Substitutions in a nanobody designed against bacterial acylphosphatase

The target is a bacterial acylphosphatase: MKSLPDQHQLETLTVLVEGRVQGVGFRAATVRQAHQLKLGGWVRNLPDGRVEALIQGEHAAIDRMLSWLLQGPPAARVTGVTHTETPTERHYDRFEQI

The starting binder is a nanobody (VHH): DVQLVESGGGLVQPGGSLRLSCAASGFTVYSATMSWFRQAPGKEREFIGAIARGRDAPYYAVSEKGRFTISRDNSKNTLYLQMNSLRPEDTAVYYCAAVMTIRVRRLPEGWDYWGQGTLVTVSS

The predicted pose of the binder on its target:
């Protein structure tokens, strides 16, 4: 059986984080975690109190990021994480707070 | 009919290991988000971790500190919880839960289907 030429393909997810997640350093911590995991994308606060992130990278890094997002920084109280595949041709070279 | 049946609980000495099983019927384990919870005497049900529908790696609560591993076997339609380095404070009824969405929630209210639980007692 022949593998595809690139066995690591980029995934892009949109992630919604629920709980006490705004005003607790969540976005800054998310940027730091994304840099450690070599993920591209962005994170922002939503008007309804949730945090939204777009995360792009390798499958294993995405899984680790999802696990971290359920935990959050020490001051956060995350109650849930929901993700949606978000196919895109755009490549994110950086991860930024917006 | 959706049904979850936990097994593998029992009495174990501190430092020991147990592997819990959650046999599912009425759906395939890969097509659902599945989780483990536990409830110690006098405590609220506590989230341990989950595997989301369509993902390969589990989500874990911080409190387990790397001693527990969640896995699933699609051919046996079973979710597992491997528990190592067990301590008396791990004594609890362990529950398997499922929901048919991709959403992972830490609170019990986020899960639609529950097993009956299996008792783990860690005692010297």
């Amino acid at each position: 059986m022949k593998s595809l030429p690139d066995q690591h393909q980029l995934e892009t997810l949109t992630v919604l984080v629920e709980g006490r997640v705004q005003g607790v350093g969540f976005r800054a911590a998310t940027v730091r975690q994304a840099h450690q995991l070599k993920l591209g994308g962005w994170v922002r606060n939503l008007p309804d109190g949730r945090v939204e992130a777009l995360i792009q990278g390798e499958h294993a890094a995405i899984d680790r990021m999802l696990s971290w997002l359920l935990q959050g920084p020490p001051a956060a109280r995350v109650t849930g994480v929901t993700h949606t595949e978000t196919p895109t041709e755009r490549h994110y070279d950086r991860f930024e707070q917006i | 009919d959706v049904q979850l049946v936990e097994s593998g609980g029992g009495l174990v000495q501190p430092g020991g290991s147990l592997r819990l099983s959650c046999a599912a019927s009425g759906f395939t384990v890969y097509s659902a988000t599945m989780s483990w919870f536990r409830q110690a005497p006098g405590k609220e049900r506590e989230f341990i971790g989950a595997i989301a529908r369509g993902r390969d790696a589990p989500y874990y609560a911080v409190s387990e500190k790397g001693r527990f591993t969640i896995s699933r076997d699609n051919s046996k339609n079973t979710l597992y919880l491997q528990m190592n380095s067990l301590r008396p404070e791990d004594t609890a009824v362990y529950y398997c839960a499922a929901v048919m969405t991709i959403r992972v929630r830490r609170l019990p209210e986020g899960w639609d289907y529950w097993g009956q639980g299996t008792l783990v007692t860690v005692s010297s």

The site spans a target helix, bearing Asp63, Leu66, Ser67, Leu70 and Gln71, and a strand that includes Thr79 to His83. The nanobody's CDR2 and nearby framework mainly cover the helix, while CDR3 pairs its backbone with the strand. Residues are numbered sequentially along each chain, not by an antibody scheme.

All structures and outcomes here come from computer prediction rather than experiment. Each design is made from, and compared with, the best one so far, called the parent.

Design 1. Arg55Ser shortens a CDR2 arginine that forms salt bridges with the target's Glu11 and Asp63 and rests against its Leu66 and His83. The design scores below the parent and is set aside. It cannot be placed reliably on the target, so its contacts are unknown, but serine presumably lacks the reach and charge to engage those acidic residues.

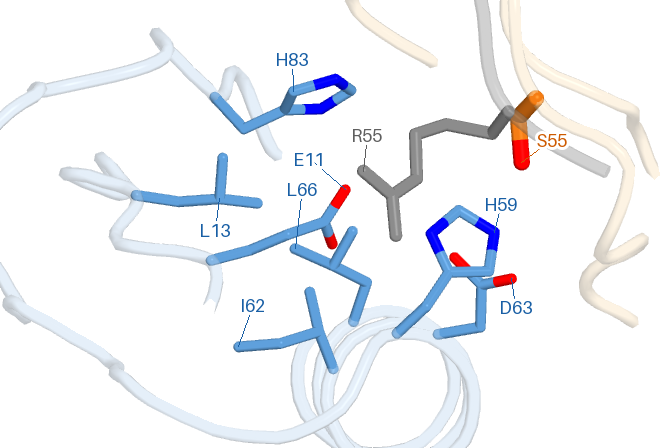
Arg55Ser, laid onto the parent's pose, with the old side chain gray, the new one orange, and target residues including Glu11, Asp63 and Leu66 blue. These views use one predicted model apiece and draw its polar contacts as dashes; the discussion ignores those that don't recur across predictions.

Design 2. Arg105Ser + Arg106Val changes neighbours in CDR3. Arg105 pairs with target Glu18, while Arg106 lies against target Leu70 and hydrogen-bonds to the backbones of Leu70 and Thr79. This design ranks far higher and becomes the parent. Ser105 only grazes the target's Thr79 and Gly80, and Val106 nestles against Leu70 and Thr79, keeping the backbone bond to Thr79. A compact, strand-favoring valine may suit this spot, though neither substitution can be credited alone.

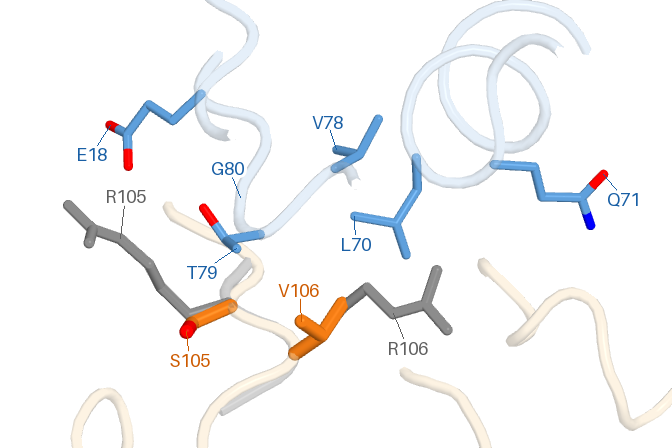
Arg105Ser + Arg106Val, with target residues including Glu18, Leu70 and Thr79.

Design 3. Arg103Gly removes the CDR3 side chain that now forms the salt bridge to target Glu18. The substitution is predicted to be harmful and is dropped. Glycine scarcely reaches the target's Val81 and Thr82. Binder Tyr59 and Ile102 lose their respective contacts with those residues, although Asp56 gains a hydrogen bond to target His59. Glycine's flexibility may loosen the loop along the strand.

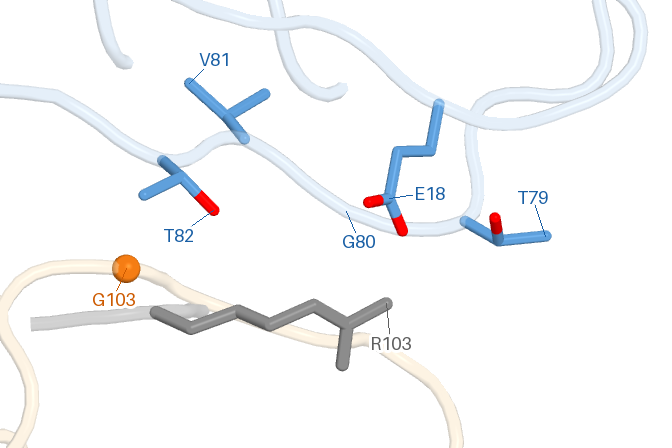
Arg103Gly, with target Glu18 and Thr79 to Thr82.

Design 4. Pro58Thr replaces a CDR2 proline whose backbone hydrogen-bonds to target Ser67. It scores far above the parent and is carried forward. Threonine keeps that bond, while binder Arg55 gains a hydrogen bond to target His59 and Ala57 settles against target Leu66. Removing the proline ring may let its neighbours fit the helix more closely.

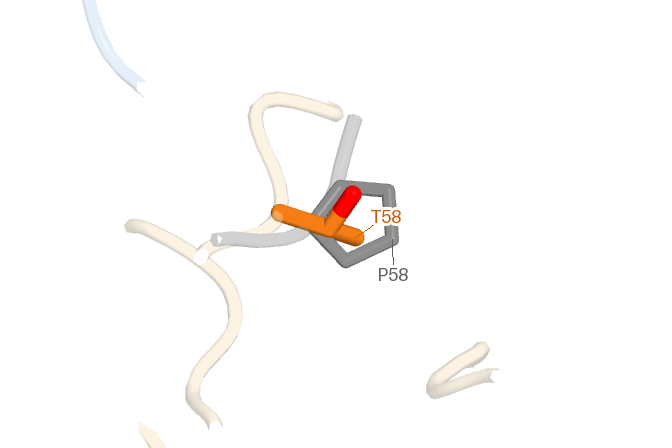
Pro58Thr, with no target residue near enough to draw.

Design 5. Asp56Lys reverses the charge of a CDR2 residue that only brushes target Asp63. The design ranks far lower, so Asp56 stays. Lysine makes the same marginal contact, and the contacts do not explain the drop. One possibility is that a positive charge beside binder Arg55 disturbs the loop.

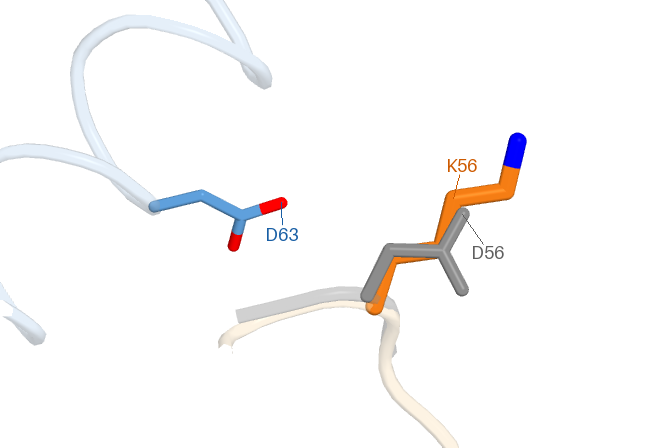
Asp56Lys beside target Asp63.

Design 6. Arg103Ser exchanges the CDR3 partner of target Glu18 for a small polar residue. The result is about level with the parent, which is retained. Serine touches and hydrogen-bonds to target Thr82, and binder Ser105 gains a bond to the backbone of target Thr79. The salt bridge appears replaceable, suggesting that glycine's problem is flexibility or the absence of a side chain.

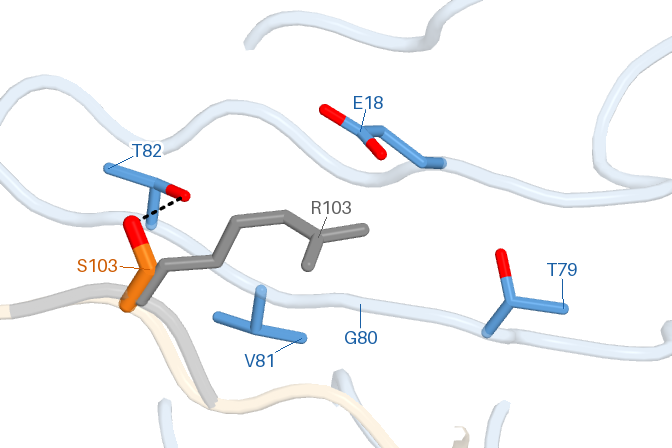
Arg103Ser, with target Glu18 and Thr79 to Thr82.

Design 7. Ala57Ser adds a hydroxyl to a CDR2 methyl group that sits against the target's Asp63 and Leu66. It scores far below the parent and is not kept. Serine hydrogen-bonds to Asp63 but loses the alanine's packing, and binder Thr58 loses its backbone bond to target Ser67. CDR3 gains contacts with target Thr79, yet these and the new bond apparently cannot repay a poorer fit on the helix.

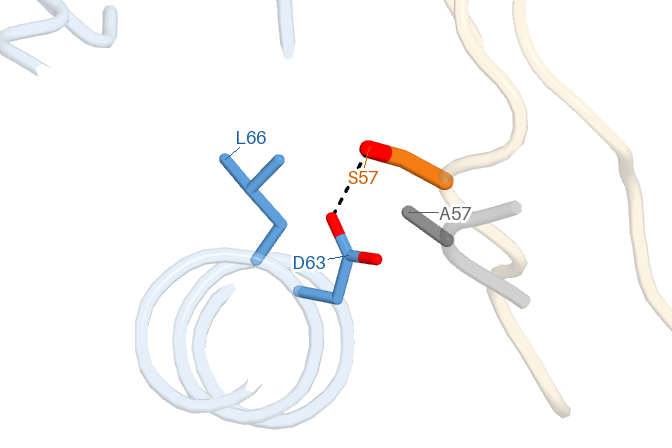
Ala57Ser beside target Asp63 and Leu66.

Design 8. Arg103Gln puts a neutral amide in place of the binder's charge facing target Glu18. The substitution is predicted to be harmless but no real gain, and the parent stands. Glutamine leans on target Thr82, while binder Ile102 loses contact with that residue and Arg55 loses its bond to target His59. Again, position 103 seems not to need a charge.

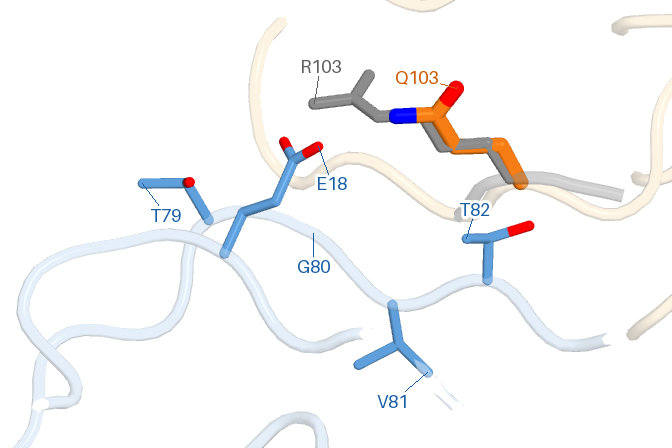
Arg103Gln, with target Glu18 and Thr79 to Thr82.

Design 9. Val104Met lengthens a CDR3 residue that presses on target Leu70 and pairs its backbone with Val81. The design ranks far lower and is discarded. The backbone bond survives, but neither Met104 nor the binder's framework Phe47 rests on Leu70, and binder Ala57 and Tyr59 also lose packing. Methionine is probably too long for a space that valine fills neatly, unsettling the surrounding hydrophobic cluster.

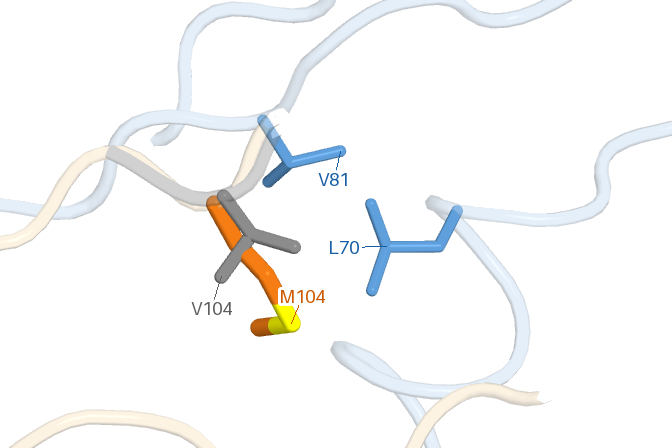
Val104Met beside target Leu70 and Val81.

Design 10. Tyr59Leu removes a CDR2 ring that spreads across the target's Leu66, Ser67, Leu70 and Val81. It scores about the same as the parent, so tyrosine remains. Leucine keeps the helix contacts but falls short of Val81. Elsewhere, binder Arg55 leaves target Leu66 and Ile102 reaches target Thr84. Covering the helix's leucines seems to matter more than having an aromatic ring.

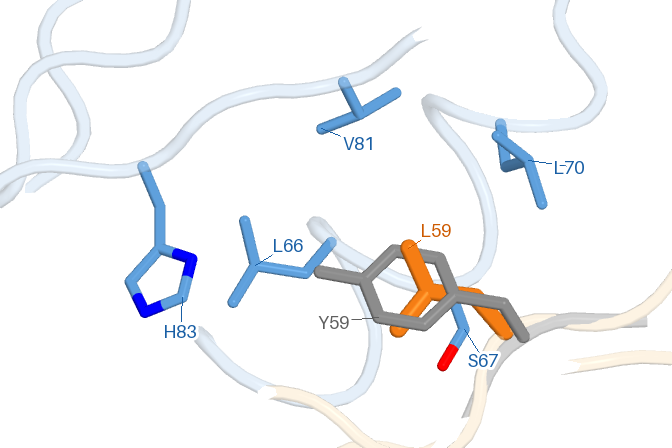
Tyr59Leu, with target residues including Leu66, Ser67, Leu70 and Val81.

Design 11. Val106Met alters the CDR3 valine that contacts target Leu70 and Thr79 and shares a backbone bond with the latter. This is predicted to be very harmful, and valine is kept. Methionine preserves those contacts. Binder Tyr59 loses touch with target Val81, but Tyr59Leu gives up that contact harmlessly, so the contacts leave the result unexplained. Valine's branched shape may better hold the extended backbone needed for strand pairing.

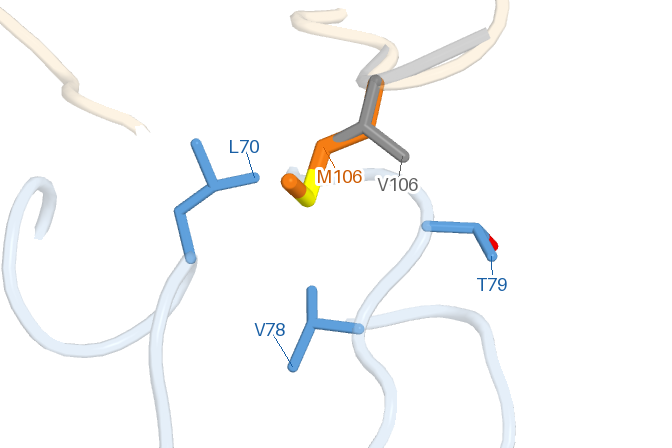
Val106Met beside target Leu70, Val78 and Thr79.

Design 12. Tyr59Met places a flexible chain where the binder's tyrosine covers target Leu66, Ser67, Leu70 and Val81. The design ranks alongside the parent and does not replace it. Methionine contacts just Leu66 and Leu70, with the same shifts at binder Arg55 and Ile102 as in Tyr59Leu. This supports the idea that nonpolar cover of those leucines is the position's main job.

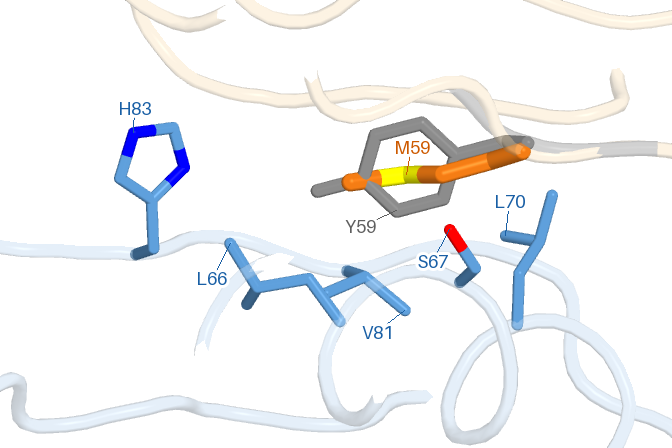
Tyr59Met, with target residues including Leu66, Ser67, Leu70 and Val81.

Design 13. Arg55Lys + Ala57Val alters CDR2, where Arg55 bridges to target Glu11 and Asp63, hydrogen-bonds to His59 and touches Leu66, and Ala57 fits against Asp63 and Leu66. The pair scores below the parent and is dropped. The pose shifts: Lys55 forms a salt bridge with target Glu85, Val57 and Tyr59 meet target His83, and the binder's backbone bonds to Ser67 and Gln71 disappear. Lysine's smaller charged group, valine's extra bulk, or both may displace the loop.

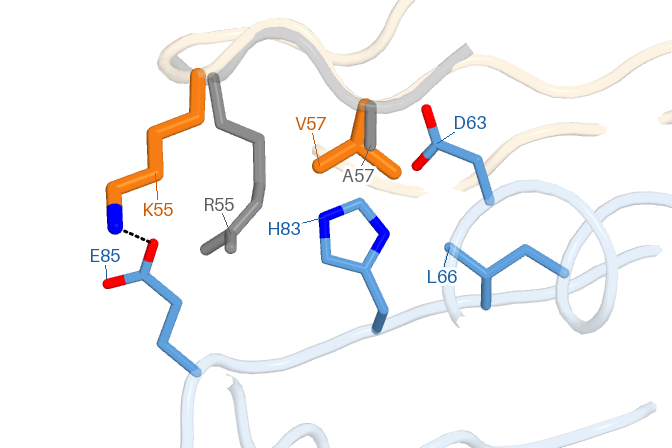
Arg55Lys + Ala57Val, with the parent laid onto the new pose near target Asp63, Leu66, His83 and Glu85.

Design 14. Ile102Asn swaps a nonpolar CDR3 residue lying against target Thr82 and His83 for a polar one. The substitution is predicted to be helpful, and this design becomes the parent. Asparagine stays against His83 and hydrogen-bonds to its backbone, while binder Arg55 adds packing against target His59. The amide likely satisfies an exposed backbone group at the strand's edge, which isoleucine cannot do.

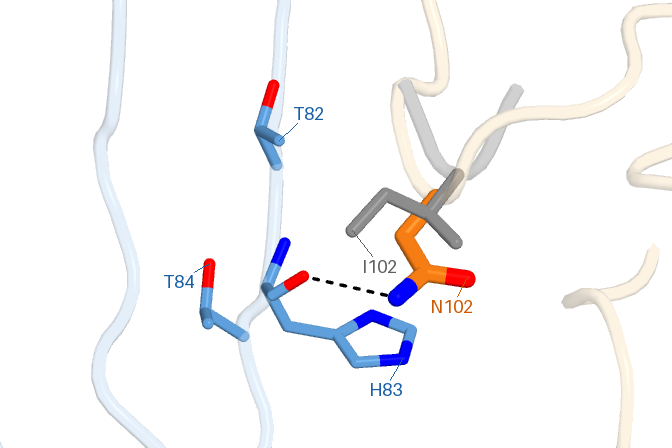
Ile102Asn beside target Thr82, His83 and Thr84.

Design 15. Arg103Tyr introduces a ring where the binder's arginine pairs with target Glu18 and now also touches Thr82. The ranking hardly moves, and arginine stays. Tyrosine hydrogen-bonds to Glu18 and lies across Glu18, Gly80 and Thr82, while binder Tyr59 loses contact with target Val81. The position appears to accept very different side chains about equally.

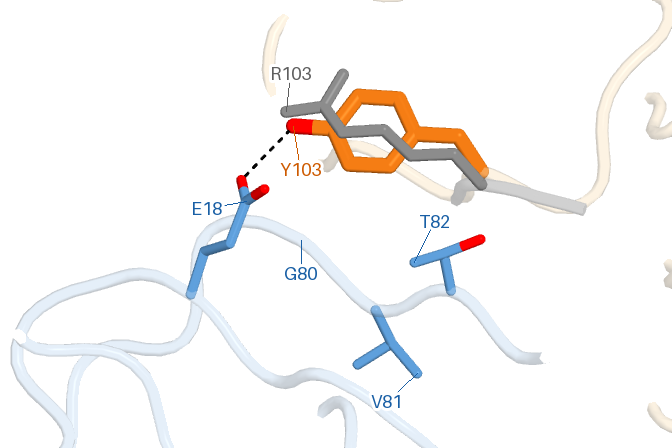
Arg103Tyr, with target Glu18, Gly80, Val81 and Thr82.

Design 16. Met100Arg adds a charge at a CDR3 position with no consistent target contact. It scores roughly level with the parent and is not adopted. Arginine finds no lasting partner on the target either, probably because the position lies outside the interface.

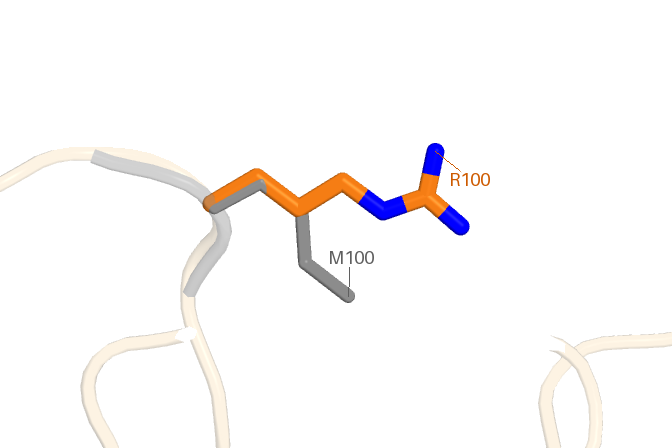
Met100Arg, with no target residue near enough to draw.

The best overall is design 14, which carries Pro58Thr + Ile102Asn + Arg105Ser + Arg106Val. It ranks far higher than the start, and its interface is predicted with confidence.

Its sequence is: DVQLVESGGGLVQPGGSLRLSCAASGFTVYSATMSWFRQAPGKEREFIGAIARGRDATYYAVSEKGRFTISRDNSKNTLYLQMNSLRPEDTAVYYCAAVMTNRVSVLPEGWDYWGQGTLVTVSS

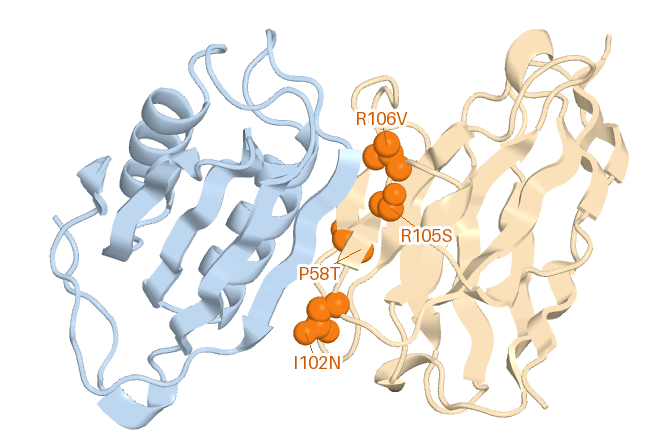
The final complex, with the target pale blue, the binder pale orange, and side chains that differ from the start as orange spheres.

Along the target's helix, the predictions favor a binder with Arg55 reaching Glu11 and Asp63, and a small nonpolar Ala57 against Asp63 and Leu66. They prefer threonine to proline at 58, and accept tyrosine, leucine or methionine at 59 to cover target Leu66 and Leu70. From the framework, Phe47 meets target Leu70, while Val62 and the Tyr60 backbone meet Gln71.

Along the strand, they favor compact valines at binder positions 104 and 106, which contact target Leu70 while their backbones pair with Val81 and Thr79, and an asparagine at 102 that bonds to the backbone of target His83. Ser105 is supported only together with Val106. Position 103 takes arginine, serine, glutamine or tyrosine.

In the binder, the predictions argue against serine at 55 or 57, lysine at 56, glycine at 103, methionine at 104 or 106, and Lys55 combined with Val57. At the closely packed positions, they appear to reward a side chain of matching size over one that simply adds bulk.